Designing an antibody against a bacterial thioesterase domain protein

The target is a bacterial protein containing a thioesterase domain, and the binder is an antibody Fv.

Target sequence: MNDQQHFMRLERMYLSAPYNQQLYHNNTIKVTREQAIITTEVMEKHFHGAGAMHGSVYFKLLDDAAFFAVNSIIKDYMVYTVSFNVNLLRPVGTGIIKSVGMVKHQARNRLVAEANLYDQEGKLAACGTGNFMRSPLKLGEMPEYTRELSDEG

Starting design: VH: QVQLVQSGAEVKKPGASVKVSCKASGYTSGKGEINWVRQAPRQGLEWMGMISLNSGSTRYAQKFKDRVTMTRDTSTSTVYMELSSLRSEDTAVYYCARASVSRTTTTEKWYWGQGTLVTVSS VL: DIVMTQTPLSLSVTPGQPASISCRSSESNPVLQLLSERYWYLHKPGQPPQLLIYLASNRASGVPDRFSGSGSGTDFTLKISRVEAEDVGVYYCMQKLFSLQTFGGGTKVEIK

A model of the two together, with the target as the first chain:
């Protein structure tokens, strides 16, 4: 499987995941070698009681971007997040936001990636660093990764 | 199966306002964002702004932000673009457009309304 | 405030020959360049615009594989490997930055 096919299959896996489909809207993902960029729309349902984006959404977007950046260079297995440090810098309201994940280090048993989250005006709203490892879960056995790439209506 | 149907052509005088509607129907008609793009005679495509059907959030091009208002009626899956203080330069075909991504693929599709001619003349 | 500059303004191509259209964004911030999404549209007379390429290099549904998009930083390109009669029209690049969209001035493609 070439890199472009691998990236497109990872993108599909992200977009088809029930968590992403049911809880988030206007989602996009672009995977390239060692990098992933994720877009989503923040809505009031994502707010904590003080009327801004909940901290869990920051982690979700940072971790996912870093995760897919790492899996861009791992073609046989899913990775999993071992740990992730998050710095929350600015409150975020409704609208389109983006996170960028980037691989920083690859060693035999550990991968390190960073991620940045940008608000609706392109300002840095959060950043983080995660440690990742290969999991025993084979990508070749996952339905949303393996099914044919096709255009639907 | 997604269709965007726009209101009919309008003739307006300078200084007036126009409100163009765009009704989404079919699969996923109540979701996503609606963009407004116009084309004046002998001119290229010009993005005016967008409104989210999910949140109601709007974003406007700088050129139009003082004169344009976009609203939605979620009960009818209809969005409206209102342009005020019309000038002869606002004579154009106005399009609404919506992006759609399949639930199970990465393929993006864009759906365009049929266009609405707005003519501004004295 | 962003300007998208397309070159050439028009292109006359012998059928079966390749064509290339370039687009340059005036966005100078490298982070915003990275976050920008890149699109190509074809606008044929009497029809609404047709999406050809989204997210820099992905072909839209029903678009032939003779169309390809590429680019990095501020510069991106649409290539048609073999121009056919049905490819006549005006091509527009577009940069989307979060919700903001900016079209290029257009490139008219004609058959010689």
């Amino acid at each position: 499987m070439n890199d472009q096919q691998h990236f497109m299959r990872l993108e599909r896996m992200y977009l088809s995941a029930p968590y992403n489909q049911q809880l988030y809207h206007n989602n996009t993902i672009k995977v390239t070698r060692e990098q992933a960029i994720i877009t989503t729309e923040v809505m009031e349902k994502h707010f904590h009681g003080a009327g801004a984006m909940h901290g869990s959404v920051y982690f979700k977007l940072l971790d996912d971007a870093a995760f897919f950046a790492v899996n861009s260079i791992i073609k046989d297995y899913m990775v999993y997040t071992v740990s992730f440090n998050v710095n929350l810098l600015r409150p975020v309201g409704t609208g389109i936001i983006k996170s960028v994940g980037m691989v920083k280090h690859q060693a035999r048993n550990r991968l390190v990636a960073e991620a940045n989250l940008y608000d609706q005006e392109g300002k840095l709203a959060a950043c983080g660093t995660g440690n990742f490892m290969r999991s025993p879960l084979k990508l070749g056995e996952m339905p949303e990764y393996t099914r044919e790439l096709s255009d639907e209506g | 199966q997604v269709q965007l149907v726009q209101s009919g052509a309008e003739v307006k005088k300078p200084g007036a306002s126009v409100k163009v509607s765009c009704k989404a129907s079919g699969y996923t008609s109540g979701k996503g964002e609606i963009n407004w793009v116009r084309q004046a005679p002998r001119q290229g495509l010009e993005w005016m702004g967008m409104i989210s059907l999910n949140s109601g959030s709007t974003r406007y091009a700088q050129k139009f932000k003082d004169r344009v208002t976009m609203t939605r009626d979620t009960s009818t899956s209809t969005v409206y673009m209102e342009l005020s203080s019309l000038r002869s330069e606002d004579t154009a075909v106005y399009y609404c457009a919506r992006a759609s991504v399949s639930r199970t693929t990465t393929t993006e599709k864009w759906y365009w309304g049929q266009g609405t001619l707005v003519t501004v003349s004295s | 405030d962003i300007v998208m500059t397309q070159t050439p303004l028009s292109l006359s191509v012998t059928p079966g020959q390749p064509a290339s259209i370039s687009c340059r964004s005036s966005e100078s911030n490298p982070v915003l360049q990275l976050l920008s999404e890149r699109y190509w549209y074809l606008h044929k007379p009497g029809q609404p615009p047709q999406l050809l390429i989204y997210l820099a290099s992905n072909r839209a549904s029903g678009v032939p594989d003779r169309f390809s998009g590429s680019g990095s930083g501020t510069d991106f390109t649409l290539k048609i490997s073999r121009v056919e009669a049905e490819d006549v029209g005006v091509y527009y690049c577009m940069q989307k930055l979060f919700s903001l969209q900016t079209f290029g001035g257009g490139t008219k493609v004609e058959i010689k």

The site centers on target strands bearing Ile37, Glu41, Ile96, Lys98 and Tyr118, bordered by loops and helical residues. Numbering runs sequentially along each chain, without an antibody scheme. Every structure and outcome here comes from computation, with nothing measured in an assay.

Q: The first trial makes heavy p.Gly32Leu + heavy p.Ser57Thr + light p.Leu34Tyr + light p.Ser57Trp. Heavy Gly32 grazes target Asn26, heavy Ser57 hydrogen-bonds to target Thr94, light Leu34 rests against target Ile37 and Val100, and light Ser57 brushes target Lys30. What happens?

A: The variant is a much poorer predicted binder than the start, which remains the running best. No reliable binding arrangement emerges. All four side chains grow, so crowding is plausible.

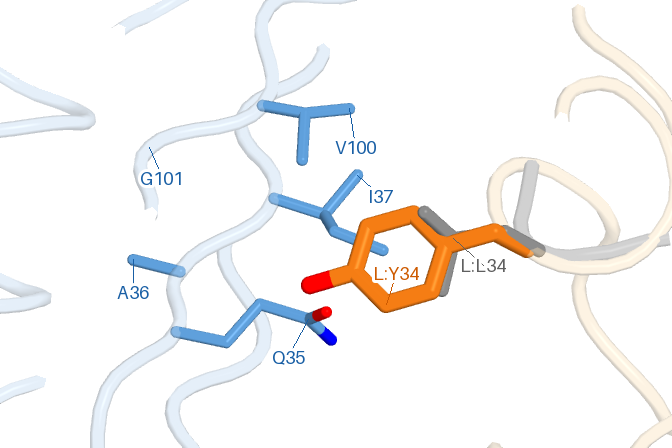
Light p.Leu34Tyr overlaid on the earlier pose near target Ile37 and Val100, with the old side chain gray, the new orange and target residues blue. Only one of the repeated predictions is pictured each time, with dashes for its possible hydrogen bonds; the text goes by what most predictions agree on, which may be fewer bonds.

Q: Neither heavy Ala99 nor light Leu97 steadily touches the target. What comes of heavy p.Ala99Gln + light p.Leu97Phe?

A: This is a better predicted binder, and both mutations carry forward. Light Phe97 lies against target Glu121 and Gly122, while heavy Gln99 makes no steady contact. Elsewhere, heavy Glu33 meets target Ile96, and the light Leu35 backbone hydrogen-bonds to target Lys98. A flat ring may suit the exposed backbone around a glycine, though neither mutation is tested alone.

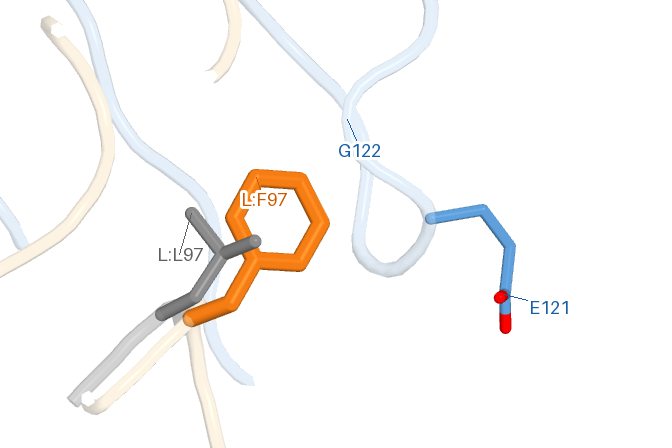
Light p.Leu97Phe beside target Glu121 and Gly122.

Q: Heavy Glu33 touches target Ile96, heavy Asn54 hydrogen-bonds to target Glu41 and touches Met43, light Ala56 lacks steady contact, and light Phe97 covers target Glu121 and Gly122. How does heavy p.Glu33Tyr + heavy p.Asn54Ser + light p.Ala56Val + light p.Phe97Leu fare?

A: Predicted binding is about level, so the running best stays. Heavy Tyr33 spans target Asn26 and Ile96, and the heavy Gly32 backbone bonds to that asparagine. Heavy Ser54 touches target His25 and Met43 without the Glu41 bond, and light Leu97 loses contact. Gains may offset losses.

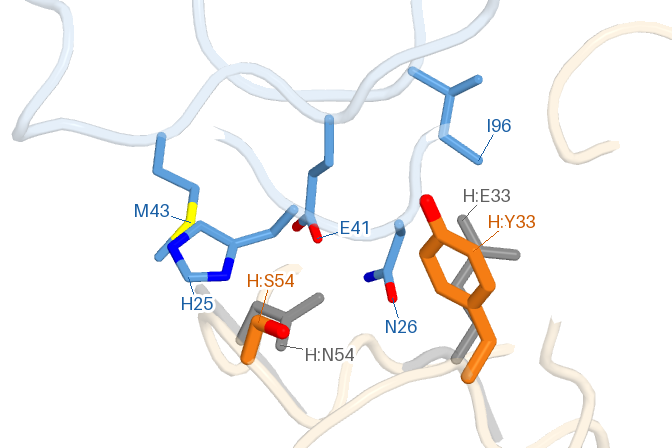
Heavy p.Asn54Ser + heavy p.Glu33Tyr among target His25, Asn26, Glu41, Met43 and Ile96.

Q: Heavy Asn54 and Ser55 both hydrogen-bond to target Glu41. What about heavy p.Asn54His + heavy p.Ser55Gln?

A: The pair gives a poorer predicted binder. Both new residues touch target Met43, and heavy Gln55 reaches target Thr94 and bonds to the Glu44 backbone, but neither bonds to Glu41. That carboxylate probably favors short donors.

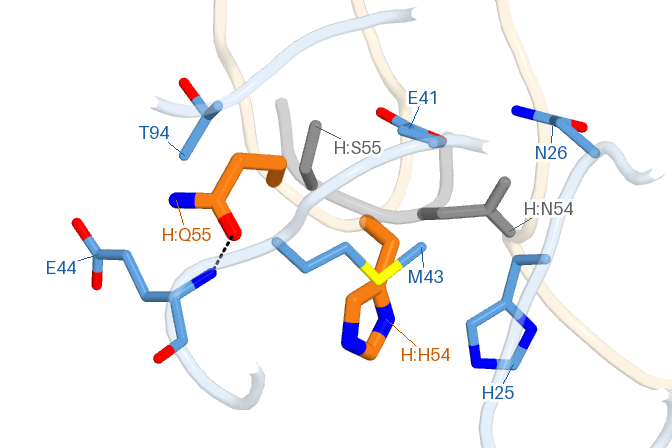
Heavy p.Ser55Gln + heavy p.Asn54His near target Glu41, Met43, Glu44 and Thr94.

Q: Heavy Thr106 lies against target Glu11, Arg12 and Leu15, hydrogen-bonding to the first. With the other old contacts as described, what does heavy p.Asn54Ser + heavy p.Gln99Glu + heavy p.Thr106Pro + light p.Phe97Leu do?

A: It makes a far poorer predicted binder. Heavy Pro106 touches target Met8 instead, and heavy Glu99 has no steady partner. The other two mutations appeared in the level trial, so suspicion falls on proline constraining the loop or on the added charge.

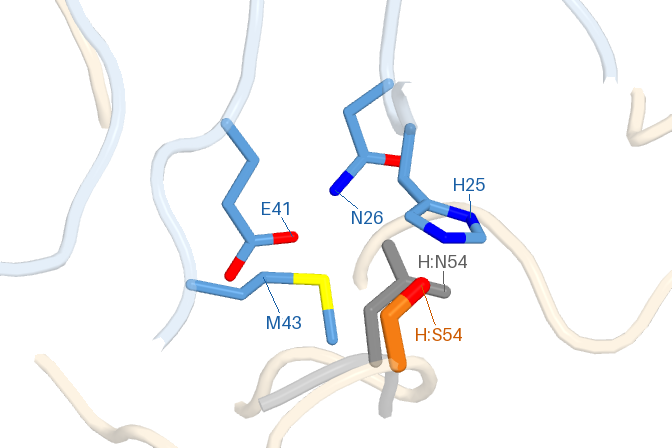
Heavy p.Asn54Ser with target His25, Asn26, Glu41 and Met43.

Q: Light Phe98 nestles among target Ile96 to Lys98, Tyr118 to Gln120, and Gly122, while heavy Thr105 touches target Glu152. What follows from heavy p.Asn54Thr + heavy p.Thr105Trp + heavy p.Thr106His + light p.Phe98Ser?

A: A much poorer predicted binder results. Light Ser98 offers only a hydrogen bond to the target Gln120 backbone, heavy Thr54 misses target Glu41, and heavy His106 merely grazes target Leu15. Heavy Trp105 finds target Met8, Leu149 and Ser150, apparently too little compensation.

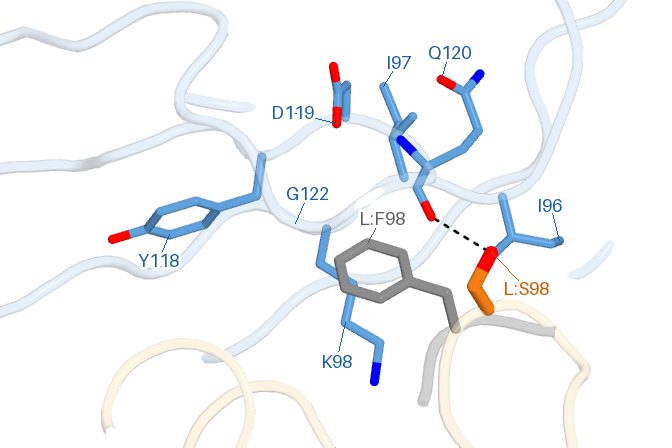
Light p.Phe98Ser amid target Ile96, Lys98, Tyr118 and Gln120.

Q: Heavy Ser55 bonds to target Glu41, and light Leu55 skims target Lys30. Where does heavy p.Ser55Gly + light p.Leu55Ile lead?

A: It leads to a poorer predicted binder. Light Ile55 still skims that lysine, but heavy Gly55 hardly reaches target Glu41 and Met43. The missing hydroxyl, or a looser loop, may be responsible.

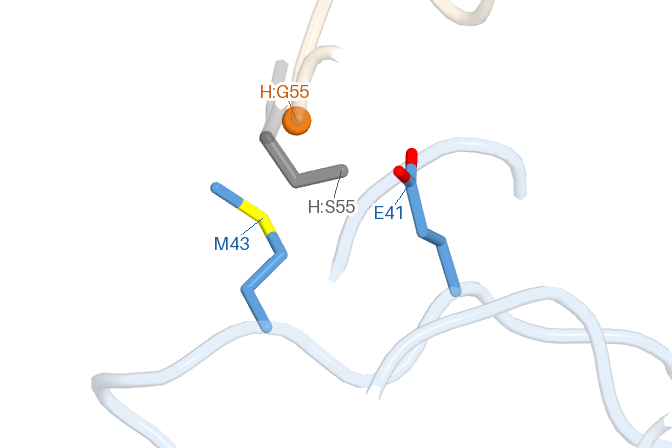
Heavy p.Ser55Gly beside target Glu41 and Met43.

Q: Consider heavy p.Asn54Asp + light p.Pro30Glu + light p.Leu34Ala + light p.Phe98Ile. Light Pro30 has no steady partner, while heavy Asn54, light Leu34 and light Phe98 meet target Glu41, Ile37 and the Tyr118 patch, respectively. What would you expect?

A: This is a far poorer predicted binder, with no dependable placement. An acid facing target Glu41 could repel it, and the smaller hydrophobic side chains could leave gaps.

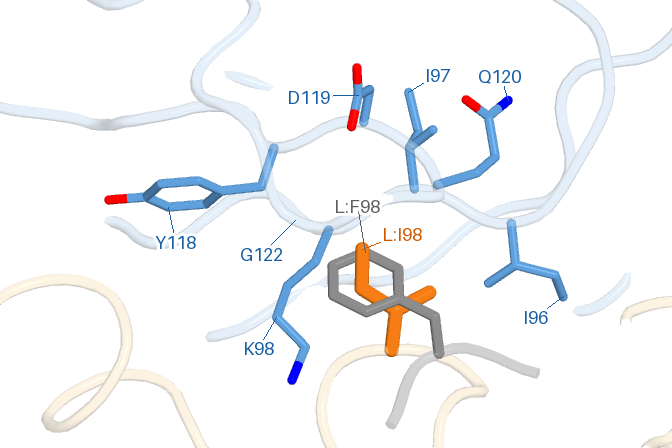
Light p.Phe98Ile with target Ile96, Lys98 and Tyr118.

Q: Heavy Arg59 forms a salt bridge with target Glu121 and bonds to the Gln120 backbone. With heavy Gly32, heavy Thr106 and light Phe98 placed as before, how does heavy p.Gly32Leu + heavy p.Arg59Thr + heavy p.Thr106Trp + light p.Phe98Ala compare?

A: It is a much poorer predicted binder and cannot be confidently positioned. Losing the ring and the salt bridge could explain this, as could added bulk.

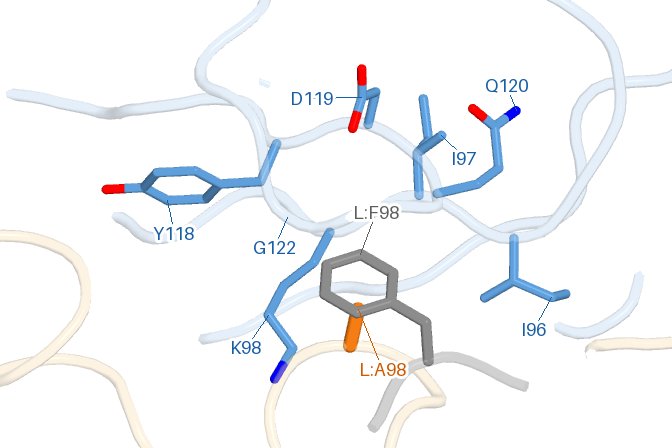
Light p.Phe98Ala near target Ile96, Tyr118 and Gly122.

Q: Beside light Phe98 and its broad patch, light Ser99 brushes target Ile96. What does light p.Phe98Tyr + light p.Ser99Pro give?

A: It gives a far poorer predicted binder, without a trustworthy pose. The added hydroxyl may not fit, or proline may distort light CDR3; this trial cannot separate them.

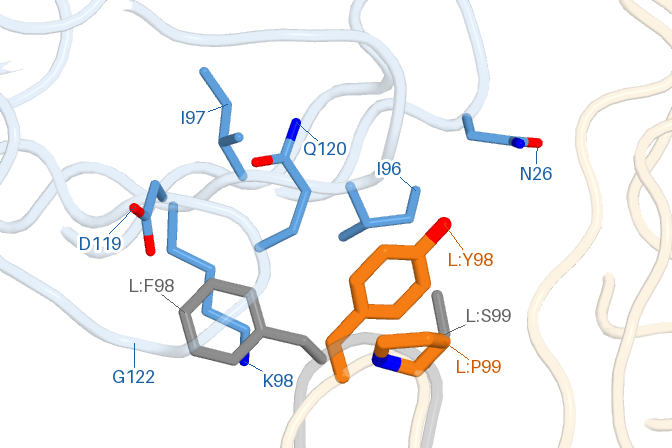
Light p.Phe98Tyr + light p.Ser99Pro overlaid on the earlier pose near target Ile96, Lys98 and Gln120.

Q: Heavy Lys31 lacks steady contact, heavy Glu33 touches target Ile96, heavy Thr106 sits on the target's Glu11 helix, and light Leu32 grazes target Gly122. What about heavy p.Lys31Arg + heavy p.Glu33Tyr + heavy p.Thr106Ser + light p.Leu32Arg?

A: The variant is a better predicted binder, and all four mutations enter the running best. Heavy Arg31 bonds to the target His25 backbone, heavy Tyr33 spans target Asn26 and Ile96, and heavy Ser106 trades the helix for a bond to the target Ile29 backbone. Light Arg32 only brushes target Glu121. The heavy Gly32 backbone and heavy Arg103 gain bonds to target Asn26 and Gln21, respectively, while heavy Ser57 and Arg59 lose theirs. Fuller engagement of the target's His25 loop probably helps.

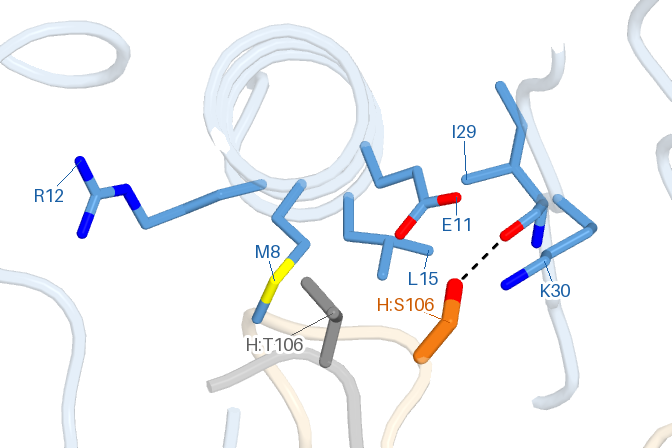
Heavy p.Thr106Ser with target Glu11, Arg12, Leu15 and Ile29.

Q: Heavy Ser102 lightly touches target Leu15 and Glu152, as light Arg32 does target Glu121. What comes of heavy p.Ser102Ile + light p.Arg32Thr?

A: The result is a poorer predicted binder. Heavy Ile102 grazes target Glu152, light Thr32 has no steady contact, and heavy Arg103 loses its side-chain bond to target Gln21. The mutated residues' own contacts explain little.

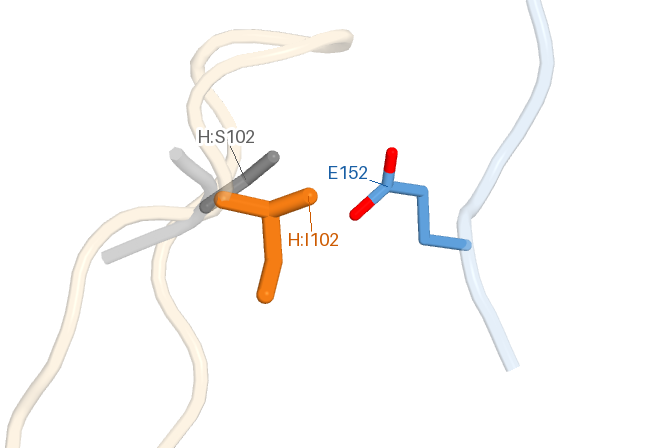
Heavy p.Ser102Ile beside target Glu152.

Q: The heavy Gly32 backbone bonds to target Asn26, heavy Arg59 skims target Gln120, light Asn58 skims target Lys30, and light Phe97 covers target Glu121 and Gly122. How does heavy p.Gly32Asn + heavy p.Arg59Gly + light p.Asn58Phe + light p.Phe97Lys fare?

A: It is a much poorer predicted binder, with no settled arrangement. Heavy CDR1 may need glycine's flexibility, and losing the light Phe97 ring may add to the cost.

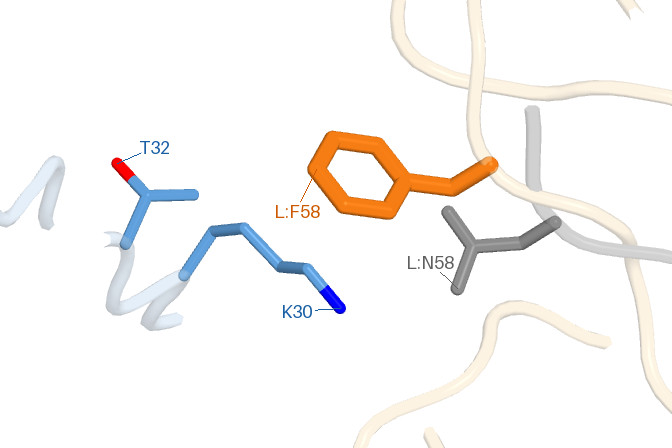
Light p.Asn58Phe near target Lys30 and Thr32.

Q: Heavy Asn54 bonds to target Glu41, heavy Thr107 has no steady partner, and light Phe97 and Phe98 both touch target Gly122. What follows from heavy p.Asn54Ser + heavy p.Thr107Glu + light p.Phe97Leu + light p.Phe98Leu?

A: A poorer predicted binder emerges. Heavy Ser54 bonds to target Asn26 instead, light Leu97 disengages, and light Leu98 keeps part of the patch but loses target Ile96 and Tyr118. Heavy Glu107 approaches target Asp151. Reduced packing and like charges probably outweigh a new salt bridge from heavy Lys109 to that aspartate.

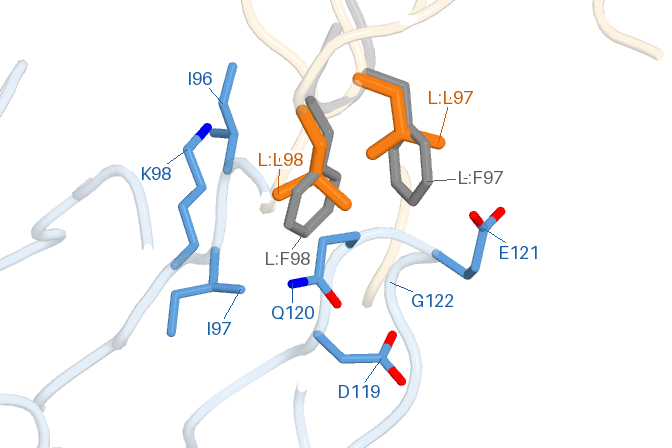
Light p.Phe98Leu + light p.Phe97Leu among target Ile96, Lys98, Glu121 and Gly122.

Q: Heavy Arg103 bonds to target Gln21, light Leu35 and Phe98 press against target Lys98 and Tyr118, and light Asn58 brushes target Lys30. What happens with heavy p.Arg103Gly + light p.Leu35Val + light p.Asn58Ser + light p.Phe98Asn?

A: This makes a far poorer predicted binder whose placement is uncertain. Thinning the hydrophobic center while removing the arginine is a likely cause.

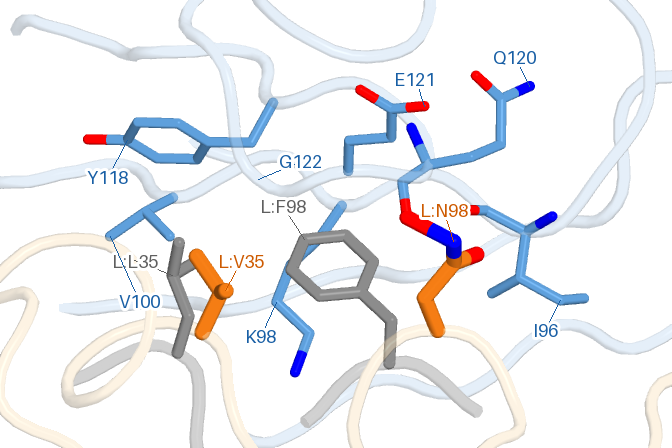
Light p.Phe98Asn + light p.Leu35Val near target Ile96, Lys98 and Tyr118.

Q: Heavy Arg31 bonds to the target His25 backbone, and light Phe97 rests on target Glu121 and Gly122. Where does heavy p.Arg31Asn + light p.Phe97Leu land?

A: It is a poorer predicted binder. Heavy Asn31 just grazes target Asn26, and light Leu97 again lacks steady contact. Both replacements seem too short.

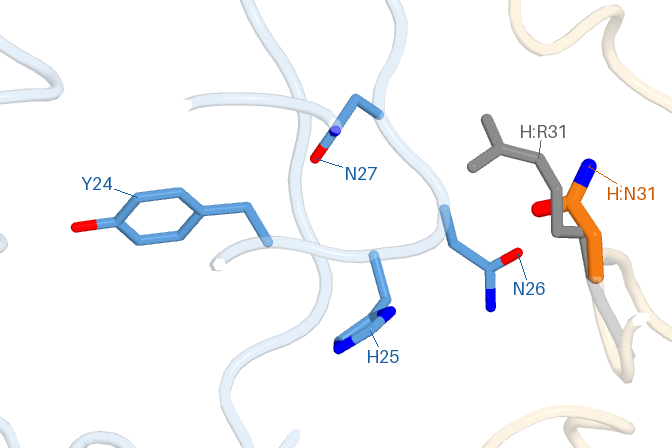
Heavy p.Arg31Asn beside target His25 and Asn26.

Q: Heavy Val101 lies against target Thr28, and heavy Thr105 skims target Leu15 and Glu152. What does heavy p.Val101Leu + heavy p.Thr105Ser do?

A: Predicted binding is essentially unchanged, and neither mutation is kept. Heavy Leu101 adds contact with target Asn26, while heavy Ser105 still skims target Leu15. Heavy Arg103 loses its side-chain bond to target Gln21, perhaps cancelling the gain.

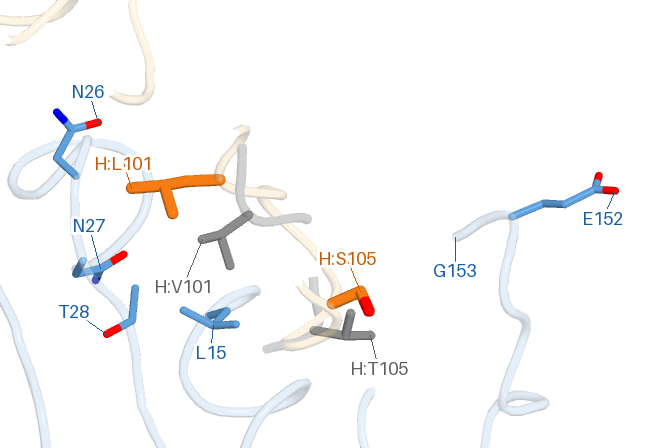
Heavy p.Val101Leu + heavy p.Thr105Ser with target Leu15, Asn26, Thr28 and Glu152.

The overall best carries heavy p.Lys31Arg + heavy p.Glu33Tyr + heavy p.Ala99Gln + heavy p.Thr106Ser + light p.Leu32Arg + light p.Leu97Phe. It is a far better predicted binder than the start, with a confidently modelled interface.

Final design: VH: QVQLVQSGAEVKKPGASVKVSCKASGYTSGRGYINWVRQAPRQGLEWMGMISLNSGSTRYAQKFKDRVTMTRDTSTSTVYMELSSLRSEDTAVYYCARQSVSRTTSTEKWYWGQGTLVTVSS VL: DIVMTQTPLSLSVTPGQPASISCRSSESNPVRQLLSERYWYLHKPGQPPQLLIYLASNRASGVPDRFSGSGSGTDFTLKISRVEAEDVGVYYCMQKFFSLQTFGGGTKVEIK

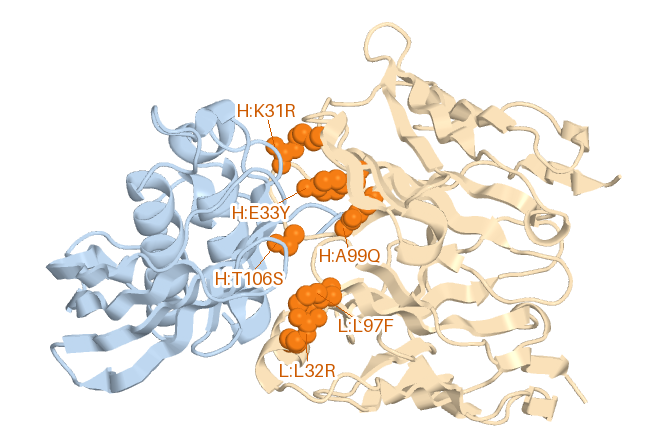
The final complex, target pale blue and binder pale orange, with side chains that differ from the start as orange spheres.

The predictions favor a hydrophobic light-chain center: Phe98 and Leu35 against target Lys98 and Tyr118, Leu34 on target Ile37, and Phe97 over target Glu121 and Gly122. Light Glu37 pairs with the charge of target Lys98.

From the heavy chain, they favor short donors, Ser52, Asn54 and Ser55, around target Glu41, and Arg31, Gly32 and Tyr33 along target His25 and Asn26. Heavy Arg103 and Ser106 add hydrogen bonds to target Gln21 and Ile29.

They disfavor replacing light Phe98, enlarging heavy Gly32, giving up the heavy Ser55 hydroxyl, and placing proline at heavy 106 or light 99. Because every trial combines mutations, each of these preferences remains an inference.